Side-chain changes in an antibody Fv against an AsnC/Lrp ligand binding domain protein

The target is a transcription regulator AsnC/Lrp ligand binding domain-containing protein from the Asgard group of archaea, and the sequence used may be one domain of it.

Target sequence: MVSVVVLIKAEAGTIWDACKHITEIDGITRADVVTGPYDVIAYAELPSVEDLRRLMKSVHEVEGINRTETCVSI

Starting antibody Fv: VH: QVQLQQSGPRLVRPSQTLSLTCAISGDSITNGIVYWSWIRQSPSRGLEWLGRTIRQQIWFNDYAVSVKSRITVNPDTSRNQFTLQLNSVTPEDTALYYCARLLKIFRMKRFDYWGQGTLVTVSS VL: QSALTQPASVSGSPGQSITISCTGTSSDVSRYDYRSWYQQHPDKAPKVLLYDDSTRASGVSSRFSGSKSGNTASLTISGLQAEDQADYHCSSYARSNPEVFGGGTKLTVL

The site on the target includes a helical face (W16, C19, K20, T23, E24), a loop (D26 to I28) and the following strand (T29 to V33), together with E45, L46, P47, D51 and R54. Antibody residues are labelled heavy or light and numbered sequentially along each chain. All structures and binding effects described here are computational predictions, not measurements.

In round 1, the variant with F to A at heavy position 106 is a weaker predicted binder than the parent sequence, here the starting design. This CDR-H3 phenylalanine rests against target D26, G27, L46 and P47. Alanine probably cannot cover that surface, although the variant cannot be placed reliably on the target.

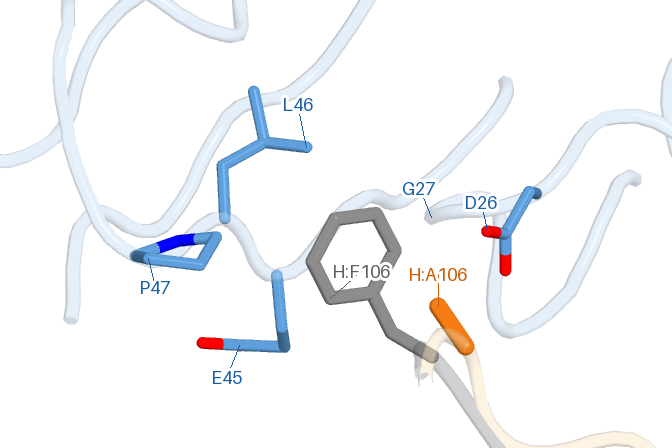
F to A at heavy position 106, overlaid on the parent pose near target D26, G27, L46 and P47, with the old side chain gray, the new one orange and target residues blue. Each close-up shows one of several predicted models, with close polar atoms joined by dashes; a bond that most other predictions lack is treated as absent in the text.

In round 2, R to Y at heavy position 52, within CDR-H2, is predicted to disfavor binding. The arginine forms a salt bridge with target E24. The variant's pose is uncertain, but loss of that charge pair is a likely cause.

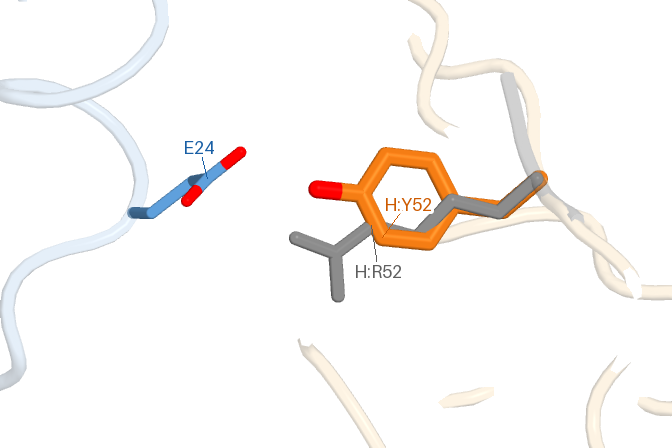
R to Y at heavy position 52, overlaid on the parent pose beside target E24.

With F to M installed at heavy position 60 in round 3, the antibody is expected to be an inferior binder. The CDR-H2 ring lies against W16, C19 and K20 on the target helix. Flexible methionine may fit this face less well, though there is no dependable model of its contacts.

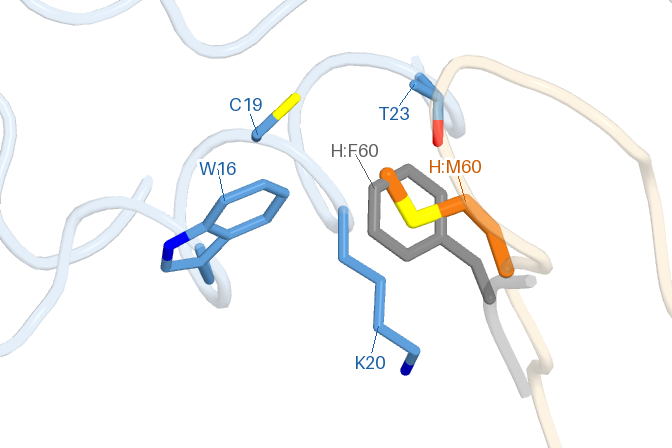
F to M at heavy position 60, with target W16, C19, K20 and T23.

In round 4, I to R at heavy position 33, when placed in the parent sequence, favorably shifts predicted binding. The CDR-H1 isoleucine has no consistent target contact, whereas arginine forms a salt bridge with target E45. Its length and positive charge appear to bring an unused acidic group into the interface. The change is carried forward.

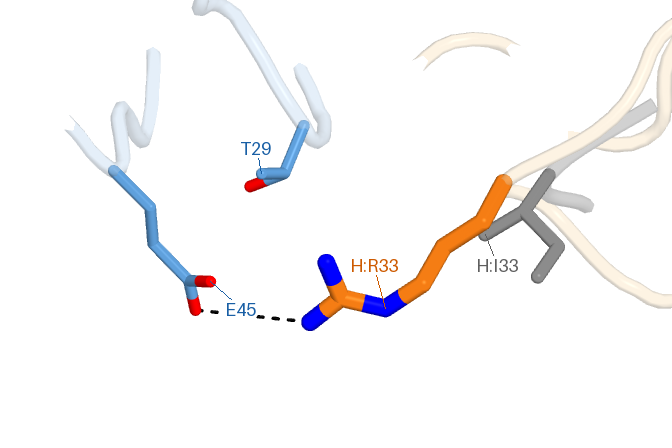
I to R at heavy position 33, with target T29 and E45.

Engineered into this updated parent sequence in round 5, F to M at heavy position 60 loosens modelled binding. Phenylalanine here contacts target C19, K20 and T23, while methionine keeps only T23. Heavy Q56 also loses its packing against target T23, suggesting that the ring helps seat the rest of CDR-H2.

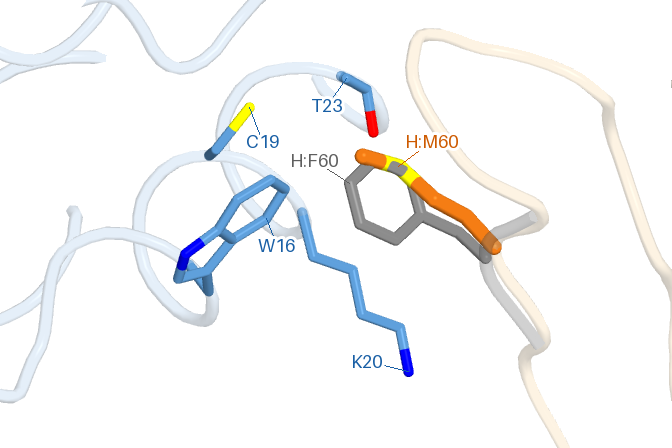
F to M at heavy position 60, shown against target W16, C19, K20 and T23.

In round 6, the variant with Q to Y at heavy position 56 is a far weaker predicted binder than the parent sequence. The CDR-H2 glutamine sits against target T23. A bulky, rigid ring may not fit there, but the variant yields no reliable pose to confirm this.

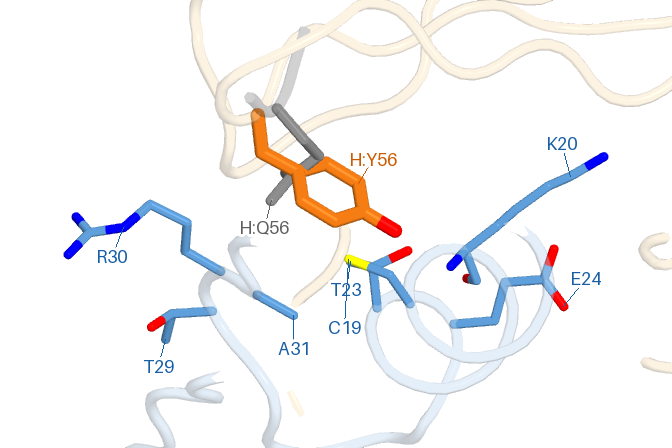
Q to Y at heavy position 56, overlaid on the parent pose near target T23, R30 and A31.

In round 7, Q to F at heavy position 57, also within CDR-H2, strongly disfavors computed binding. Glutamine contacts target W16, D32 and V33 and hydrogen bonds to the V33 backbone. The variant's placement is unresolved, but a phenyl ring is wider and lacks the polar amide, so it plausibly suits this strand poorly.

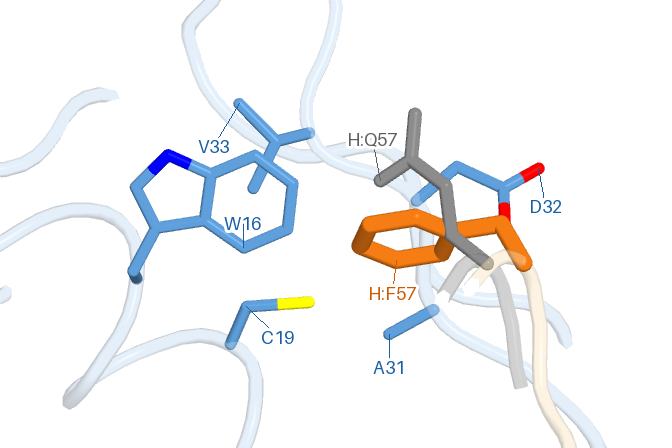
Q to F at heavy position 57, overlaid on the parent pose near target W16, D32 and V33.

With D to V installed at light position 53 in round 8, the antibody is expected to be a superior binder. Neither residue at this CDR-L2 position steadily contacts the target. Elsewhere, heavy R33 gains packing against target T29, and light R31 gains a salt bridge with target E61. The effect seems indirect, perhaps through altered loop conformation or the removal of a negative charge. The valine joins the parent sequence.

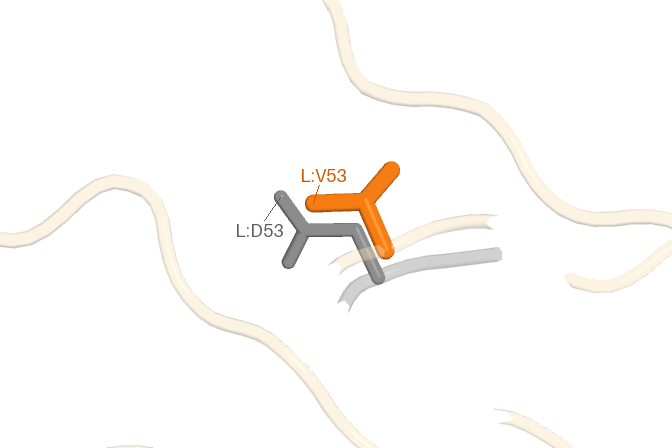
D to V at light position 53, with no target residue close enough to draw.

In round 9, placing I to G at heavy position 105 in the parent sequence shifts predicted binding favorably. Both residues only graze target D26, so the contacts do not explain the gain. Glycine may relieve crowding or let CDR-H3 bend more easily between heavy K104 and F106. This change is also kept.

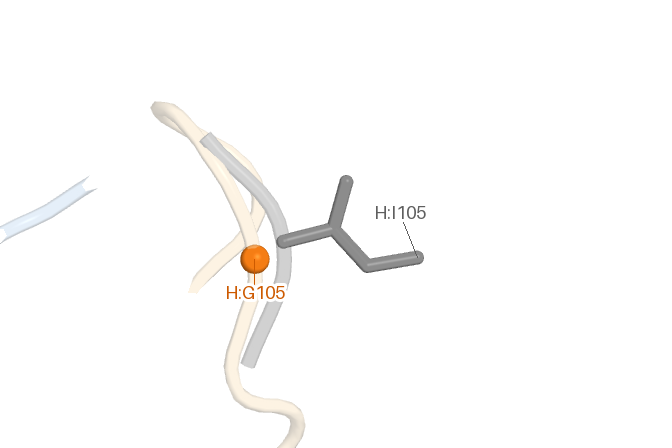
I to G at heavy position 105, with no target residue within drawing range.

Engineered into the parent sequence in round 10, Q to S at heavy position 57 greatly loosens modelled binding. Serine still contacts target D32 and bonds to the target V33 backbone, and its own backbone adds a hydrogen bond to D32. However, packing against target W16 and V33 disappears, as does that of heavy F60 against target T23. Together with round 7, this suggests that the position needs both reach and polarity.

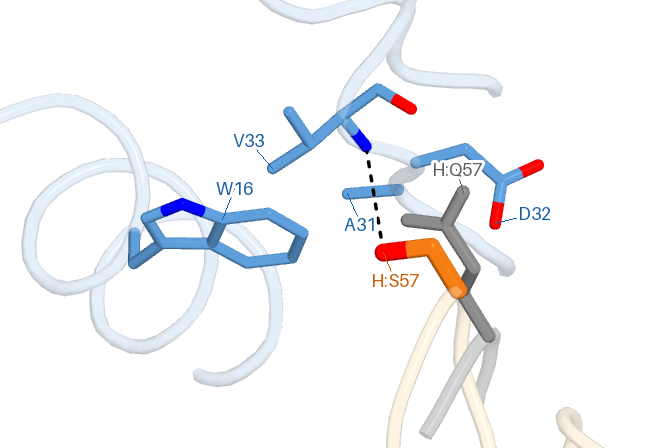
Q to S at heavy position 57, with target W16, A31, D32 and V33.

In round 11, the variant with K to N at heavy position 104 is about equal to the parent sequence in predicted binding. The CDR-H3 lysine hydrogen bonds to the backbone of target T23 and I28, while asparagine merely brushes I28. Those bonds may bring little net benefit, since a charged group pays to shed water. Lysine stays.

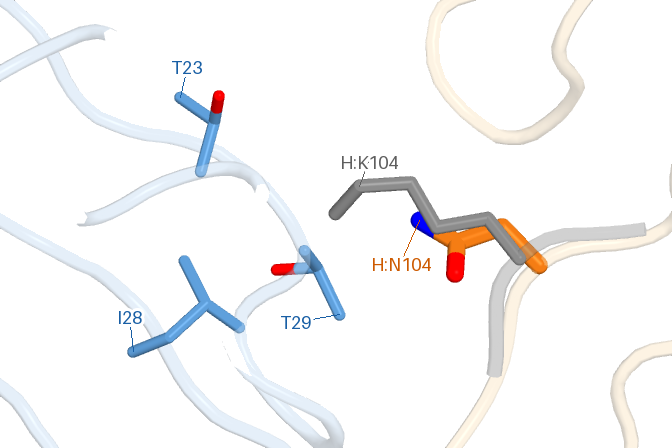
K to N at heavy position 104, with target T23, I28 and T29.

In round 12, G to R at heavy position 105, within CDR-H3, is predicted to disfavor binding strongly. Contact with target D26 remains marginal and offers no explanation. Because glycine outperforms both isoleucine and arginine, the loop probably benefits from small size or backbone freedom here.

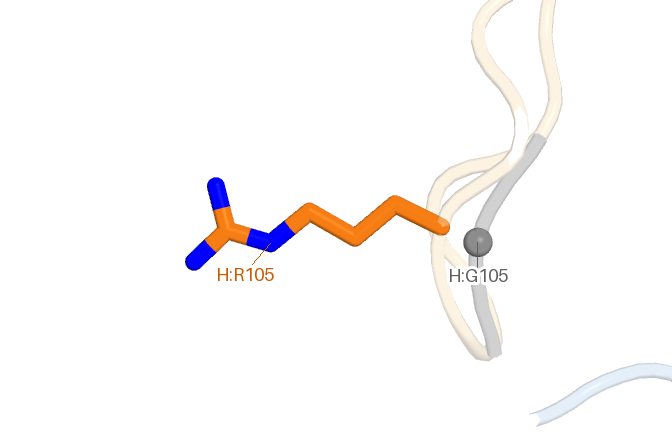
G to R at heavy position 105, with no target residue near enough to show.

With G to Q installed at heavy position 32 in round 13, the antibody is computed to be an inferior binder. The CDR-H1 glycine lightly touches target T29, and glutamine adds only a faint contact with target R30. The cost may instead lie in the shape of the loop next to heavy R33.

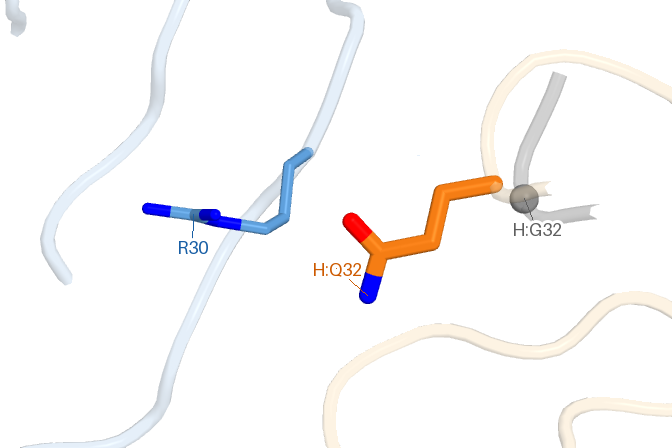
G to Q at heavy position 32, with target R30.

In round 14, F to M at heavy position 106, when placed in the parent sequence, causes a large unfavorable shift in predicted binding. Methionine retains packing against target D26, G27, L46, P47 and D51, but the hydrogen bond from this position's backbone to D26 is lost. Heavy R107 gains contact with target P47 and a salt bridge with target D51, without making up the difference. As alanine also fares worse, the broad, rigid ring probably anchors the loop.

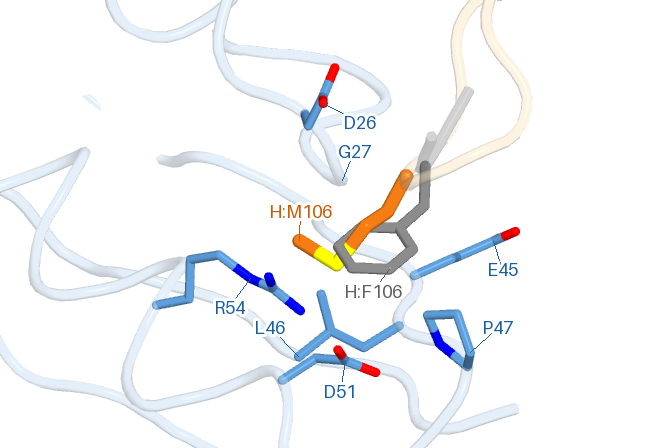
F to M at heavy position 106, with target D26, G27, L46, P47 and D51.

Engineered into the parent sequence in round 15, S to T at light position 54 roughly preserves modelled binding. Neither small hydroxyl residue makes lasting contact with the target from this CDR-L2 position, which fits a neutral result. Serine is retained.

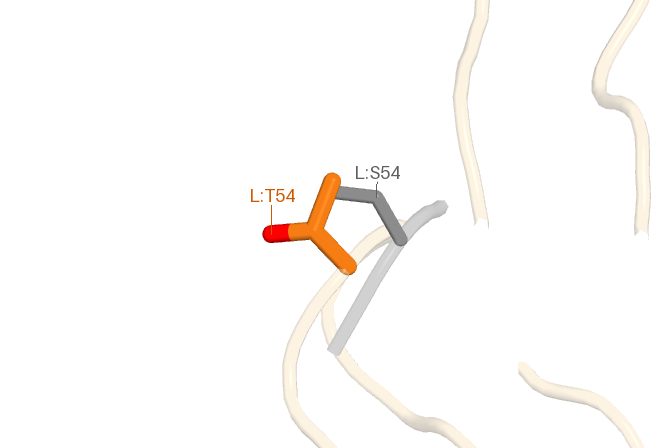
S to T at light position 54, with no target residue close enough to draw.

In round 16, the variant with Y to V at heavy position 35 is a much weaker predicted binder than the parent sequence. The CDR-H1 tyrosine only skims target T23 and E24, and valine makes no stable contact. So small a loss hardly explains the effect, and the ring may also brace neighboring antibody loops.

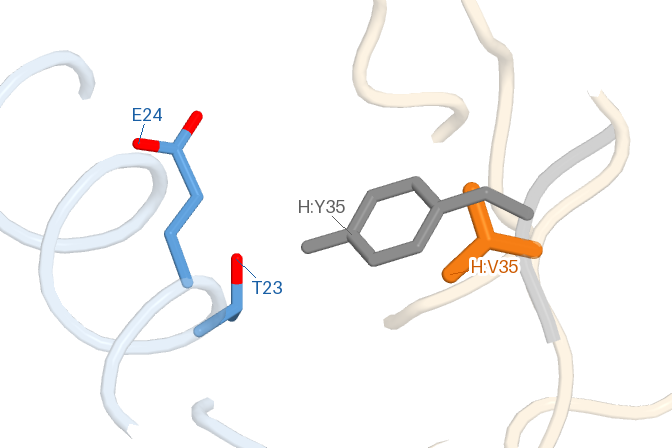
Y to V at heavy position 35, with target T23 and E24.

In round 17, F to H at heavy position 60, within CDR-H2, strongly disfavors computed binding. Phenylalanine spans target W16, C19, K20 and T23, whereas histidine holds no steady contact, and heavy Q56 loses its packing against target R30. Histidine is aromatic but polar, and methionine is hydrophobic but has no ring, so this helix appears to prefer a hydrophobic ring.

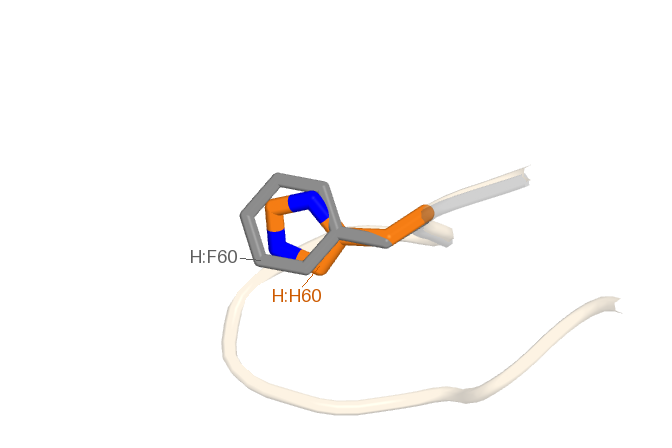
F to H at heavy position 60, with the parent antibody overlaid on the variant's pose and no target residue within drawing range.

The best design combines I to R at heavy position 33, I to G at heavy position 105 and D to V at light position 53. It is predicted to bind far better than the starting design, and its interface is modelled with moderate confidence.

Final sequence: VH: QVQLQQSGPRLVRPSQTLSLTCAISGDSITNGRVYWSWIRQSPSRGLEWLGRTIRQQIWFNDYAVSVKSRITVNPDTSRNQFTLQLNSVTPEDTALYYCARLLKGFRMKRFDYWGQGTLVTVSS VL: QSALTQPASVSGSPGQSITISCTGTSSDVSRYDYRSWYQQHPDKAPKVLLYDVSTRASGVSSRFSGSKSGNTASLTISGLQAEDQADYHCSSYARSNPEVFGGGTKLTVL

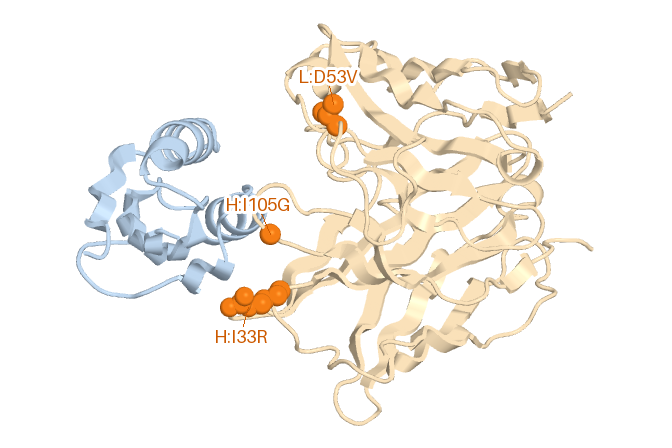
The whole final complex, with the target pale blue, the antibody pale orange and side chains that differ from the start as orange spheres.

Against this target, the predictions favor an interface carried by the heavy chain, with one phenylalanine at position 60 on the target helix and another at position 106 against target D26, G27, L46 and P47. They favor glutamines at heavy 56 and 57, which combine packing with hydrogen bonds to the backbone of target A31 and V33. They also favor arginine at heavy 52, paired with target E24, and at heavy 33, although its salt bridge with target E45 is not a steady feature of the final model.

Around these contacts, the predictions prefer glycine at heavy 32 and 105, tyrosine at heavy 35 and valine over aspartate at light 53, while heavy 104 tolerates asparagine and light 54 tolerates threonine. They argue against exchanging the key rings for smaller, more flexible or more polar side chains, putting rings in place of the glutamines, shortening heavy 57, removing the charge at heavy 52 or adding bulk at either glycine.